Fitting a nanobody to RecX

The target is the regulatory protein RecX from an Alphaproteobacteria bacterium. The site in question poses a mixed chemical problem: its helices and loops set greasy side chains, very small residues and charged groups close together. A binder has to cover that uneven surface while making up for the water it strips from the polar parts.

Target sequence: MNIKTQNTSAPKQKKRTPRPPKKITPTYLHNAGLYYLQRFAASSAHFREVMMRKVKKSCHYHKDQNYEDCAQMVDALVEQFASSGLLDDSAYTRGVVTSLRRSGKSRRAIIAKLKQKGLSDDMIERTLTAYDDDSAGSSADAELTAALNFARKKRLGPFTRDKETPPEKALASMARAGFSYDVCKTVLEMEPKAAQARLTHRYF

Starting nanobody (VHH) sequence: DVQLQESGGGLVQAGGSLRLSCAASGSTGSIYLMGWWRQAPGKEREFVARITSDGDTRLADSVKGRFTISIDSAENTLALQMNRLKPEDTAVYYCFALASGLYWGQGTQVTVSS

This is the structural model for those sequences.
């Protein structure tokens, strides 16, 4: 017997209990996956991890579910999204590299970020090298350009407005950002006009 | 944020052609992949085609040889050239983009009559 309750009073200020997790079905996972991707870009490995957290929570609550069967549904979803282009680790990696290089991130910082996103070392290194070769002609030139952008943004070395930052503090800042000593030295010893010109006309 | 607007849908006889377009606006510099899905009446959405920012293309087996996907970077517009259309191509076609997340257009109806 279904009894409909109608609350016509003004809503009370209430503590809300968490809704119980839904049971795992292919349709549920598909919809949850699309919802996640509408908010966040993801590698296949990170996407799988997110879906598996839902499976783990659901199987803990609904004990009549087989965990391995649910995990196989997640693996099928990952493959479906990969074959349909919603997950594309190569394209994702290129996108992240592009964004981080444009914001002046070092090779080490980019590698660390992409590993955090679940991408393999081999894919990261191949993608970053290919991007740097295409965009700057070499990995060394791309790293130097990124270091110049970092120093400009932080007003270090040739980009300082006065001599407020001691040389050793500027070096430490760049090293924490992941730039090698040789790159830091090159940037911090560069003449102000040469540094500005390199960022403005590096393709001529 | 990315906004997507499809155009070019309509009614066409079997064997005919249509060209769909998808204009992207907003934070388009972060887009690394664009493509098309479709949804026929009473069916789930299915992948049609996608293109990456470096020009790598992929098409579903059901449309290979008939559809071509391209980007006009000067106009920031994704295109889907659909040739030798069949009644089973009848669907709402959705543009999508991958950037900071997944973005969808509103869809454009393609109807292929026999």
């Amino acid at each position: 017997m279904n009894i409909k309750t109608q609350n016509t009073s003004a809503p009370k200020q209430k503590k809300r209990t968490p809704r119980p997790p839904k049971k795992i079905t292919p349709t549920y996972l598909h919809n949850a996956g699309l919802y996640y991707l509408q908010r966040f870009a993801a590698s296949s490995a990170h996407f799988r991890e997110v879906m598996m957290r839902k499976v783990k929570k659901s199987c803990h609550y609904h004990k009549d579910q087989n965990y391995e069967d649910c995990a196989q549904m997640v693996d099928a979803l990952v493959e479906q999204f990969a074959s349909s282009g919603l997950l594309d680790d190569s394209a994702y990696t290129r996108g992240v590299v592009t964004s981080l290089r444009r914001s002046g991130k070092s090779r080490r910082a980019i590698i660390a970020k992409l590993k955090q996103k679940g991408l393999s070392d081999d894919m990261i290194e191949r993608t970053l090298t290919a991007y740097d070769d295409d965009s700057a002609g070499s990995s060394a030139d791309a790293e130097l350009t990124a270091a110049l952008n970092f120093a400009r943004k932080k007003r270090l070395g040739p980009f300082t407005r006065d001599k407020e930052t001691p040389p050793e503090k500027a070096l430490a800042s760049m090293a924490r950002a992941g730039f090698s000593y040789d790159v830091c030295k090159t940037v911090l010893e560069m003449e102000p006009k040469a540094a500005q010109a390199r960022l403005t006309h590096r393709y001529f | 944020d990315v906004q997507l607007q499809e155009s070019g849908g309509g009614l066409v006889q079997a064997g005919g052609s249509l060209r769909l377009s998808c204009a992207a606006s907003g934070s388009t510099g972060s887009i690394y992949l664009m493509g098309w899905w479709r949804q026929a009446p009473g069916k789930e959405r299915e992948f049609v085609a996608r293109i990456t920012s470096d020009g790598d293309t992929r098409l579903a087996d059901s449309v290979k040889g008939r559809f071509t996907i391209s980007i006009d970077s000067a106009e920031n517009t994704l295109a889907l050239q659909m040739n030798r259309l069949k009644p089973e191509d009848t669907a709402v076609y959705y543009c999508f983009a991958l950037a900071s997340g997944l973005y969808w257009g509103q869809g454009t109806q393609v109807t292929v009559s026999s």

Both the structures and the outcomes come from computation, not from experiment. Numbering is sequential along each chain, with no antibody scheme. Each round alters the binder and is compared with the working design, the best one so far. At first that is the starting nanobody, which cannot be placed on the target with confidence.

Q: Should Y32→V in CDR1 together with L102→D in CDR3 make the nanobody bind worse?

A: Yes, it is predicted to bind worse. One change removes an aromatic ring and the other turns a greasy side chain into an acid. Neither version has a reliable placement, so contacts cannot explain the loss.

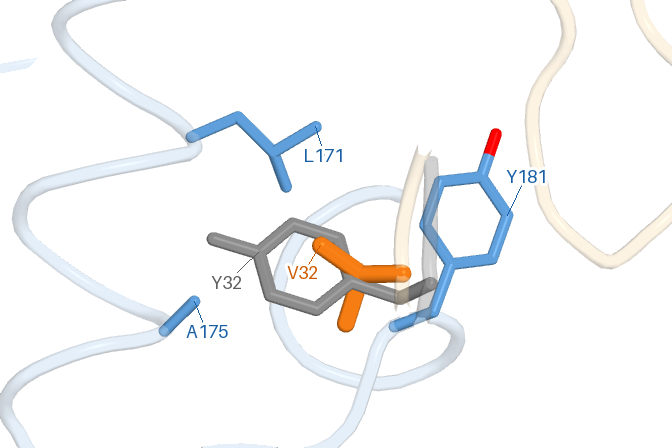
Y32→V near target L171, A175 and Y181, with the old binder laid onto the new pose; close-ups show old side chains in gray, new ones in orange and target residues in blue. The close-ups each come from a single predicted structure, whose polar contacts are dashed; the description keeps to bonds found in a majority of the models.

Q: Do L33→K in CDR1, D54→E in CDR2, and L98→F and G101→I in CDR3 disrupt association?

A: Yes, predicted association is weaker. The set adds a positive charge and enlarges two CDR3 residues, but the placement is still uncertain and no single change can be blamed.

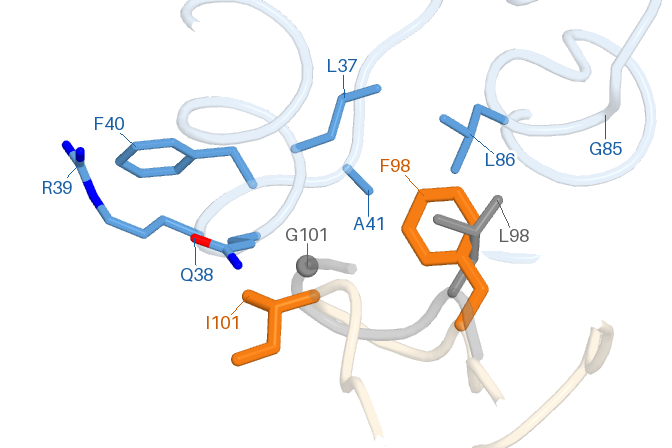
G101→I and L98→F with target L37 to A41, G85 and L86.

Q: If the working design acquires Y32→T alone, which way does binding move?

A: Probably nowhere; the prediction stays flat. Exchanging the ring for a small polar side chain leaves the placement unresolved, and the starting nanobody remains the working design.

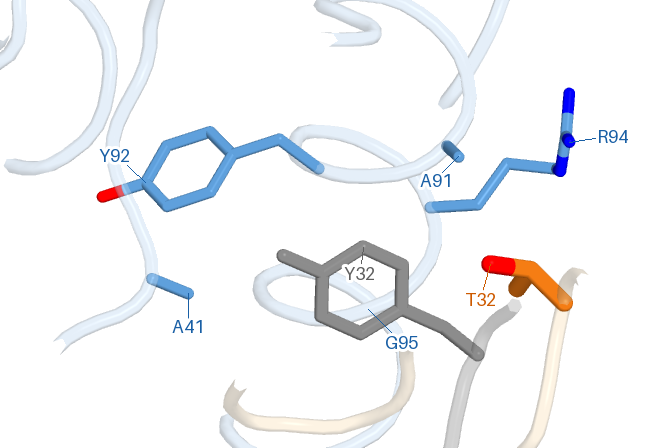
Y32→T with target A41, A91, Y92, R94 and G95.

Q: Should A99→G in CDR3 give a poorer binder?

A: No, it is predicted to bind better, and it becomes the working design. A credible pose now appears, in which binder G99 only grazes target A41. With so little direct contact, the gain may come from removing a methyl group that was in the way, or from letting the loop bend more freely.

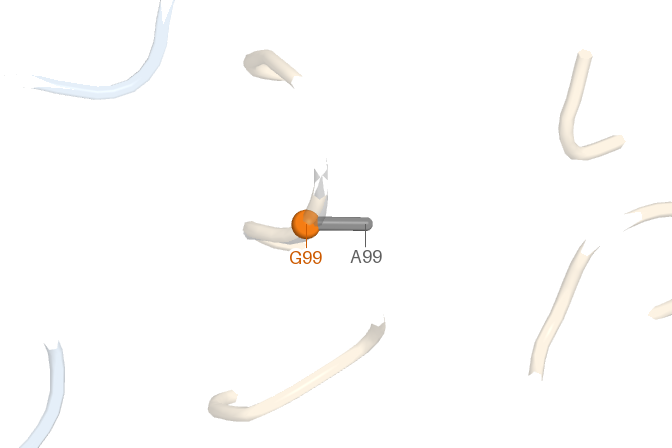
A99→G, with no target residue close enough to be drawn.

Q: Is association disrupted by D54→Y in CDR2 with S100→Y, G101→N and L102→K in CDR3?

A: Yes, severely in the model. Before, binder D54 forms a salt bridge with target R94, binder S100 and L102 make backbone hydrogen bonds to target A41 and L37, and L102 rests against target L37 and L86. Afterwards there is no dependable pose. Losing the acid and putting a charge among leucines are both plausible costs.

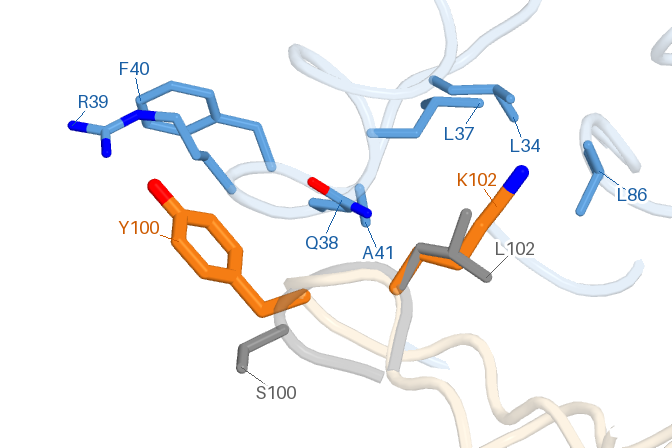
S100→Y and L102→K laid onto the earlier pose, with target L34, L37 to A41 and L86.

Q: Where does binding go with G29→S and Y32→T, both in CDR1?

A: Sharply upward, by prediction, and both changes are carried forward. Binder G29 hardly reaches target R102, whereas S29 hydrogen-bonds to it. Binder Y32 lies against target A41, A91, Y92 and G95; the smaller T32 hydrogen-bonds to the backbone of A91 and touches R94.

The pose shifts too. Binder S30 gains target G95 and T98, and binder L33 gains target G85, while the salt bridge from binder R50 to target D88 is among the contacts given up. Y32→T alone made no difference earlier, but that was before A99→G, so the credit here belongs to the pair.

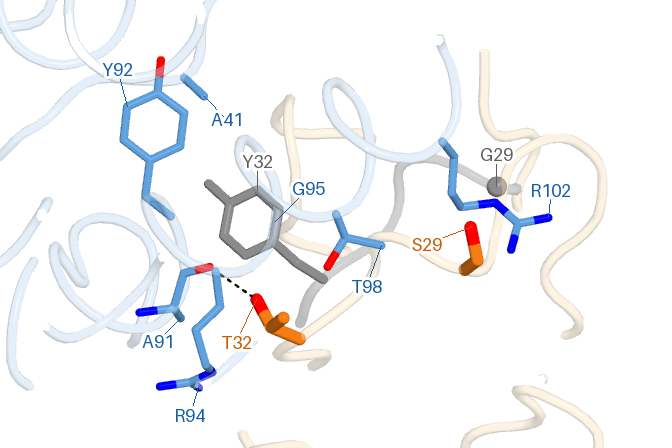
Y32→T and G29→S with target A91, Y92, R94, G95, T98 and R102.

Q: Should we expect weaker binding from S29→Q and S30→A in CDR1, R58→P just after CDR2, and G99→L in CDR3?

A: Yes, far weaker in the prediction. The pose becomes uncertain, taking with it the hydrogen bonds from binder S29 to target R102 and from binder R58 to the backbone of target S83. Binder G99 had been skimming target A91, Y92, G95 and V96, where a leucine may not fit, though any of the changes could contribute.

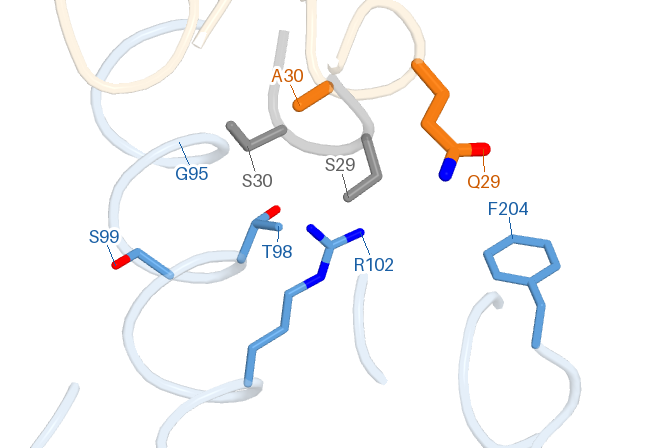
S29→Q and S30→A with target G95, T98, S99, R102 and F204.

Q: Do S30→D and L33→N in CDR1, R50→Q in CDR2 and F96→Y at the base of CDR3 upset association?

A: Yes, the computed association is much weaker. New hydrogen bonds do form: binder N33 and Q50 reach the backbone of target G85, N33 also reaches target D88, and binder Y96 reaches the backbone of target S84. But binder D30 loses the hold that serine had on target G95 and T98, and binder S29 and T32 lose their hydrogen bonds. The new polar contacts apparently do not pay for loosening CDR1.

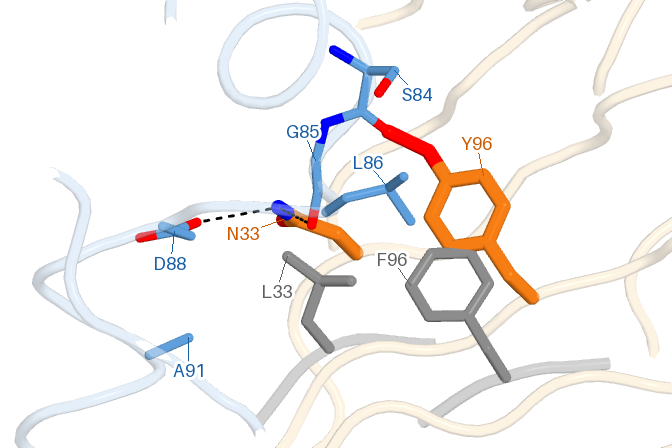
F96→Y and L33→N with target S84, G85, L86, D88 and A91.

Q: Suppose the working design takes on L33→I and R58→G. Which direction does binding move?

A: Steeply downward, the model suggests. Binder I33 meets the same target residues as leucine did: G85, D88 and A91. Binder G58 loses arginine's contact and backbone hydrogen bond with target S83. That is the visible loss, but isoleucine's different branching or glycine's flexibility could matter as well.

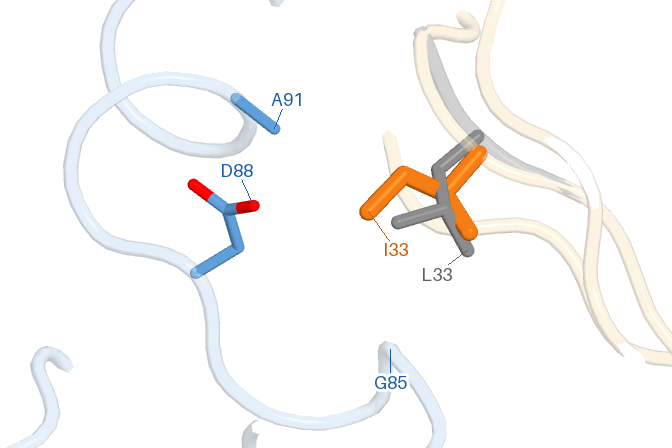
L33→I with target G85, D88 and A91.

Q: Should a variant with S29→G, T32→Y, L98→N and S100→D bind worse than the working design?

A: Yes, it is predicted to bind far worse. Restoring the original CDR1 removes the hydrogen bonds to target R102 and A91, and binder S30 leaves target G95 and T98. In CDR3, N98 gains a hydrogen bond to the backbone of target L86, but D100 no longer sits on target V96 as serine did. Both loops seem to slacken their grip on the same target helix.

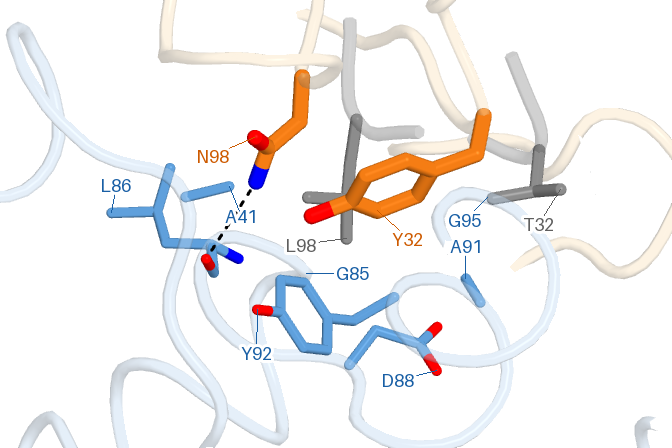
T32→Y and L98→N with target A41, G85, L86, D88, A91, Y92 and G95.

Q: Do S29→E, S30→T, T32→E and R58→Q disrupt association?

A: No, predicted association improves, and this becomes the working design. Binder E29 and E32 exchange hydrogen bonds for salt bridges, with target R102 and R94 respectively. Between them, binder T30 keeps target G95 and T98 and adds S99. Binder L98 also settles against target D88, and binder S100 against target G95.

Two acids facing two arginines offer a likely explanation, although none of these changes is tested alone. Binder Q58 only brushes target S83, so the hydrogen bond that arginine made there is dispensable in this combination.

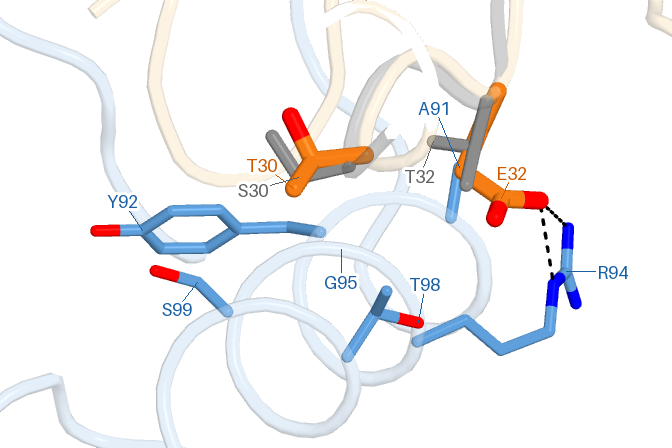
T32→E and S30→T with target A91, Y92, R94, G95, T98 and S99.

Q: What direction does binding take with R50→T?

A: A large drop is predicted. Binder R50 lies against target S84, and with threonine no trustworthy pose remains. That modest contact hardly explains so large an effect; the long side chain may also support neighbouring binder residues.

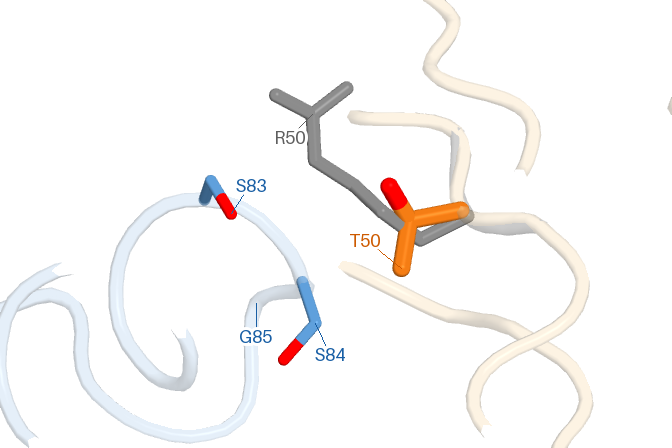
R50→T laid onto the earlier pose, with target S83, S84 and G85.

Q: Should F96→L leave the nanobody binding less well?

A: Yes, much less well in the model. Binder F96 covers target G85 and L86, while leucine scarcely reaches L86. Binder R50 also loses target S84, and framework W104 loses target L34. Being greasy is apparently not enough here: the broad ring probably fills space and helps seat its neighbours.

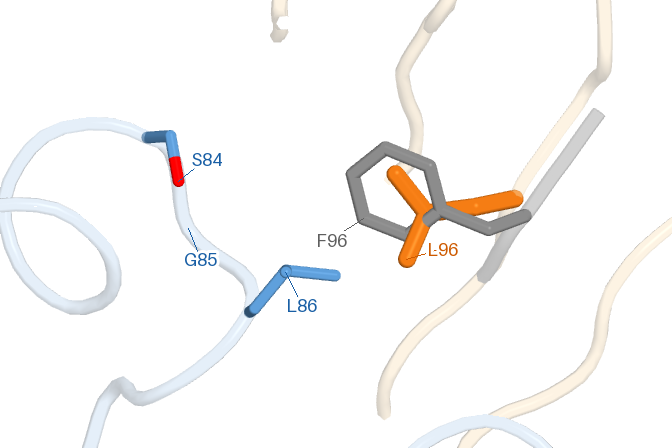
F96→L with target S84, G85 and L86.

Q: Does pairing S100→R with L102→F in CDR3 interfere with association?

A: Yes, the predicted disruption is large. Binder S100 fits against target G95 and V96, and binder L102 among target L37, A41 and L86; the variant cannot be placed reliably. Both replacements are bulkier, so crowding is a reasonable guess, and the arginine may also be repelled by the target's own arginines.

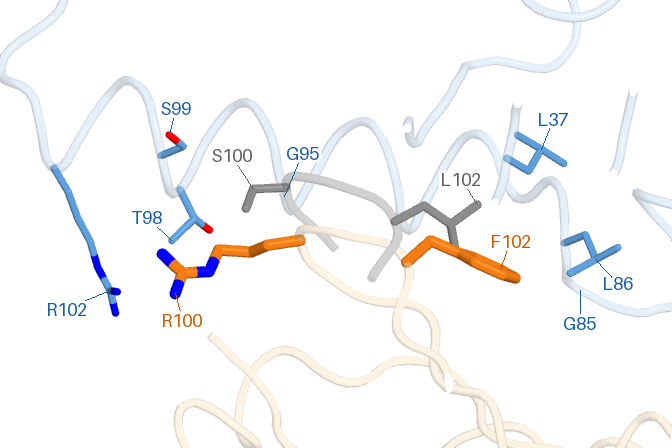
L102→F and S100→R with target L37, G85, L86, G95, T98, S99 and R102.

Q: If L33→M and R50→G enter the working design, where does binding head?

A: Far downward, most likely. Binder L33 touches target G85 and D88, next to where binder R50 meets target S84, and the variant has no convincing pose. Shortening R50 was already costly by itself, so this round says little about methionine.

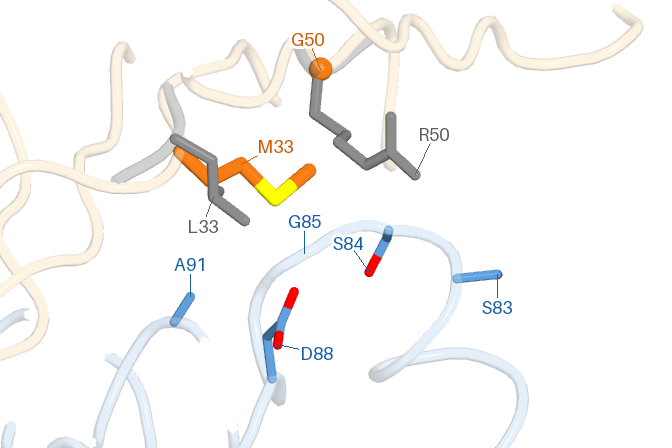
L33→M and R50→G laid onto the earlier pose, with target S83, S84, G85, D88 and A91.

Q: Should the G99→F variant bind more weakly?

A: Yes, it is expected to bind far more weakly. Binder G99 passes lightly over target A91, Y92, G95 and V96, and with phenylalanine the pose is no longer credible. As even alanine fared worse than glycine, this looks like a place with no room for a side chain, or one that needs glycine's backbone freedom.

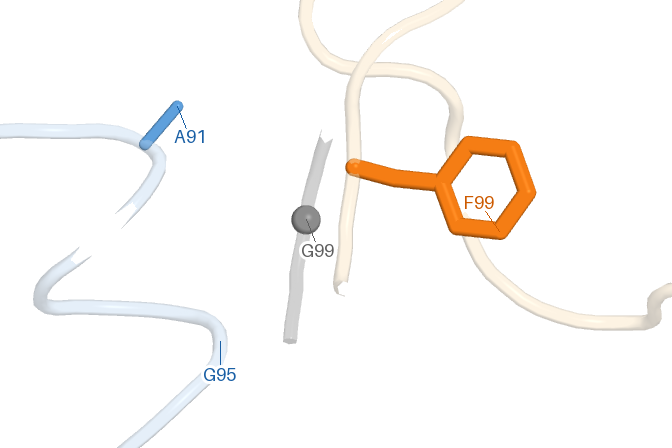
G99→F with target A91 and G95.

Q: Do L33→T and L98→T disturb association?

A: Yes, greatly, according to the prediction. Binder T33 only skims target G85 and D88, which leucine pressed against. Binder T98 moves from target D88 to a hydrogen bond with the backbone of G85, and binder R50 gains one with the backbone of target S83. Meanwhile binder T30 loses target G95 and T98, and binder E29 sits less closely on target R102. The two leucines may help hold CDR1 at its proper angle.

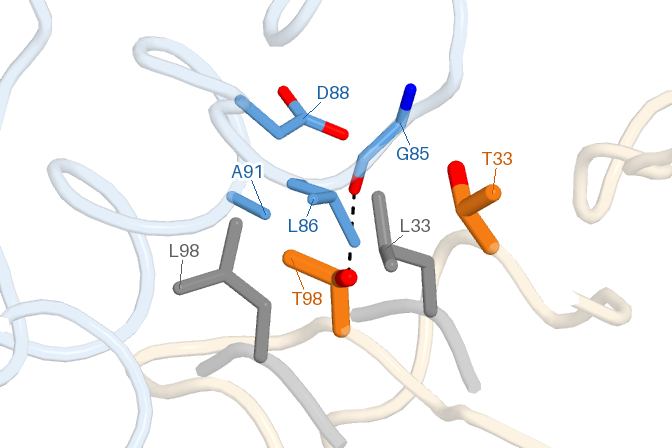
L98→T and L33→T with target G85, L86, D88 and A91.

Q: With E29→K, T30→Y, L33→I and G99→S, which way does binding move?

A: Strongly downward in the calculation. Binder K29 loses the salt bridge to target R102 and finds no lasting contact, as might be expected of like charges. Binder Y30 leaves target G95, T98 and S99 and merely grazes the arginines. Binder I33 keeps leucine's partners and S99 just touches target A91, but binder W37, S100 and L102 each lose a contact. The charge reversal is a natural suspect, though it is not isolated.

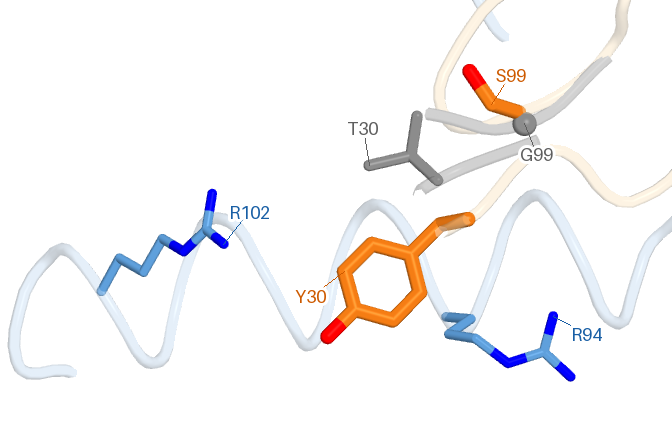
T30→Y and G99→S near target R94 and R102, with the old binder laid onto the new pose.

The best design overall differs from the start by G29→E, S30→T, Y32→E, R58→Q and A99→G. It is predicted to bind far better than the starting nanobody, and its modelled interface is confident.

Final sequence: DVQLQESGGGLVQAGGSLRLSCAASGSTETIELMGWWRQAPGKEREFVARITSDGDTQLADSVKGRFTISIDSAENTLALQMNRLKPEDTAVYYCFALGSGLYWGQGTQVTVSS

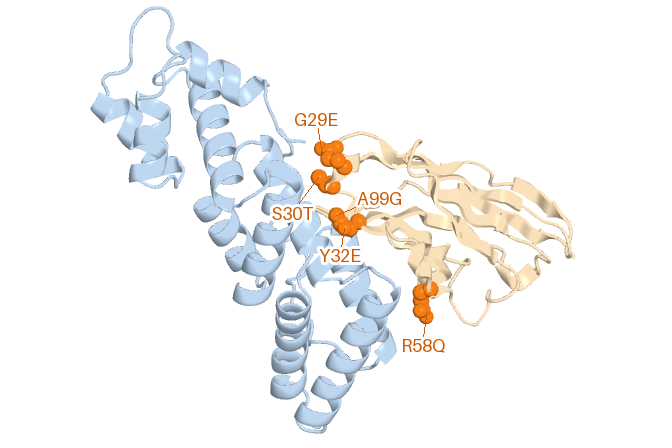
The whole final complex, with the target in pale blue, the binder in pale orange and side chains that differ from the start as orange spheres.

What does this target want from a binder? Along the helix bearing target R94 and R102, the predictions favor acids at binder positions 32 and 29, a small residue such as threonine at 30, glycine at 99 and a compact serine at 100. Of these, only the glycine is supported as an improvement by a single change.

Around target S84 to D88, they favor phenylalanine at binder 96 and arginine at 50, each costly to replace on its own. Leucines at binder 33, 98 and 102 also seem worth keeping, though they were only changed in groups. The framework, untested here, supplies the rest: binder W37, R45 and W104 cover target L34, with W37 and W104 also reaching target L86. Binder F47 rests on target S84, and binder E44 hydrogen-bonds to target H30.

The predictions argue against bulk at binder 99, smaller residues at 50 or 96 and, more tentatively, positive charge facing the target's arginines. They also discourage trading snug hydrophobic contacts for extra hydrogen bonds.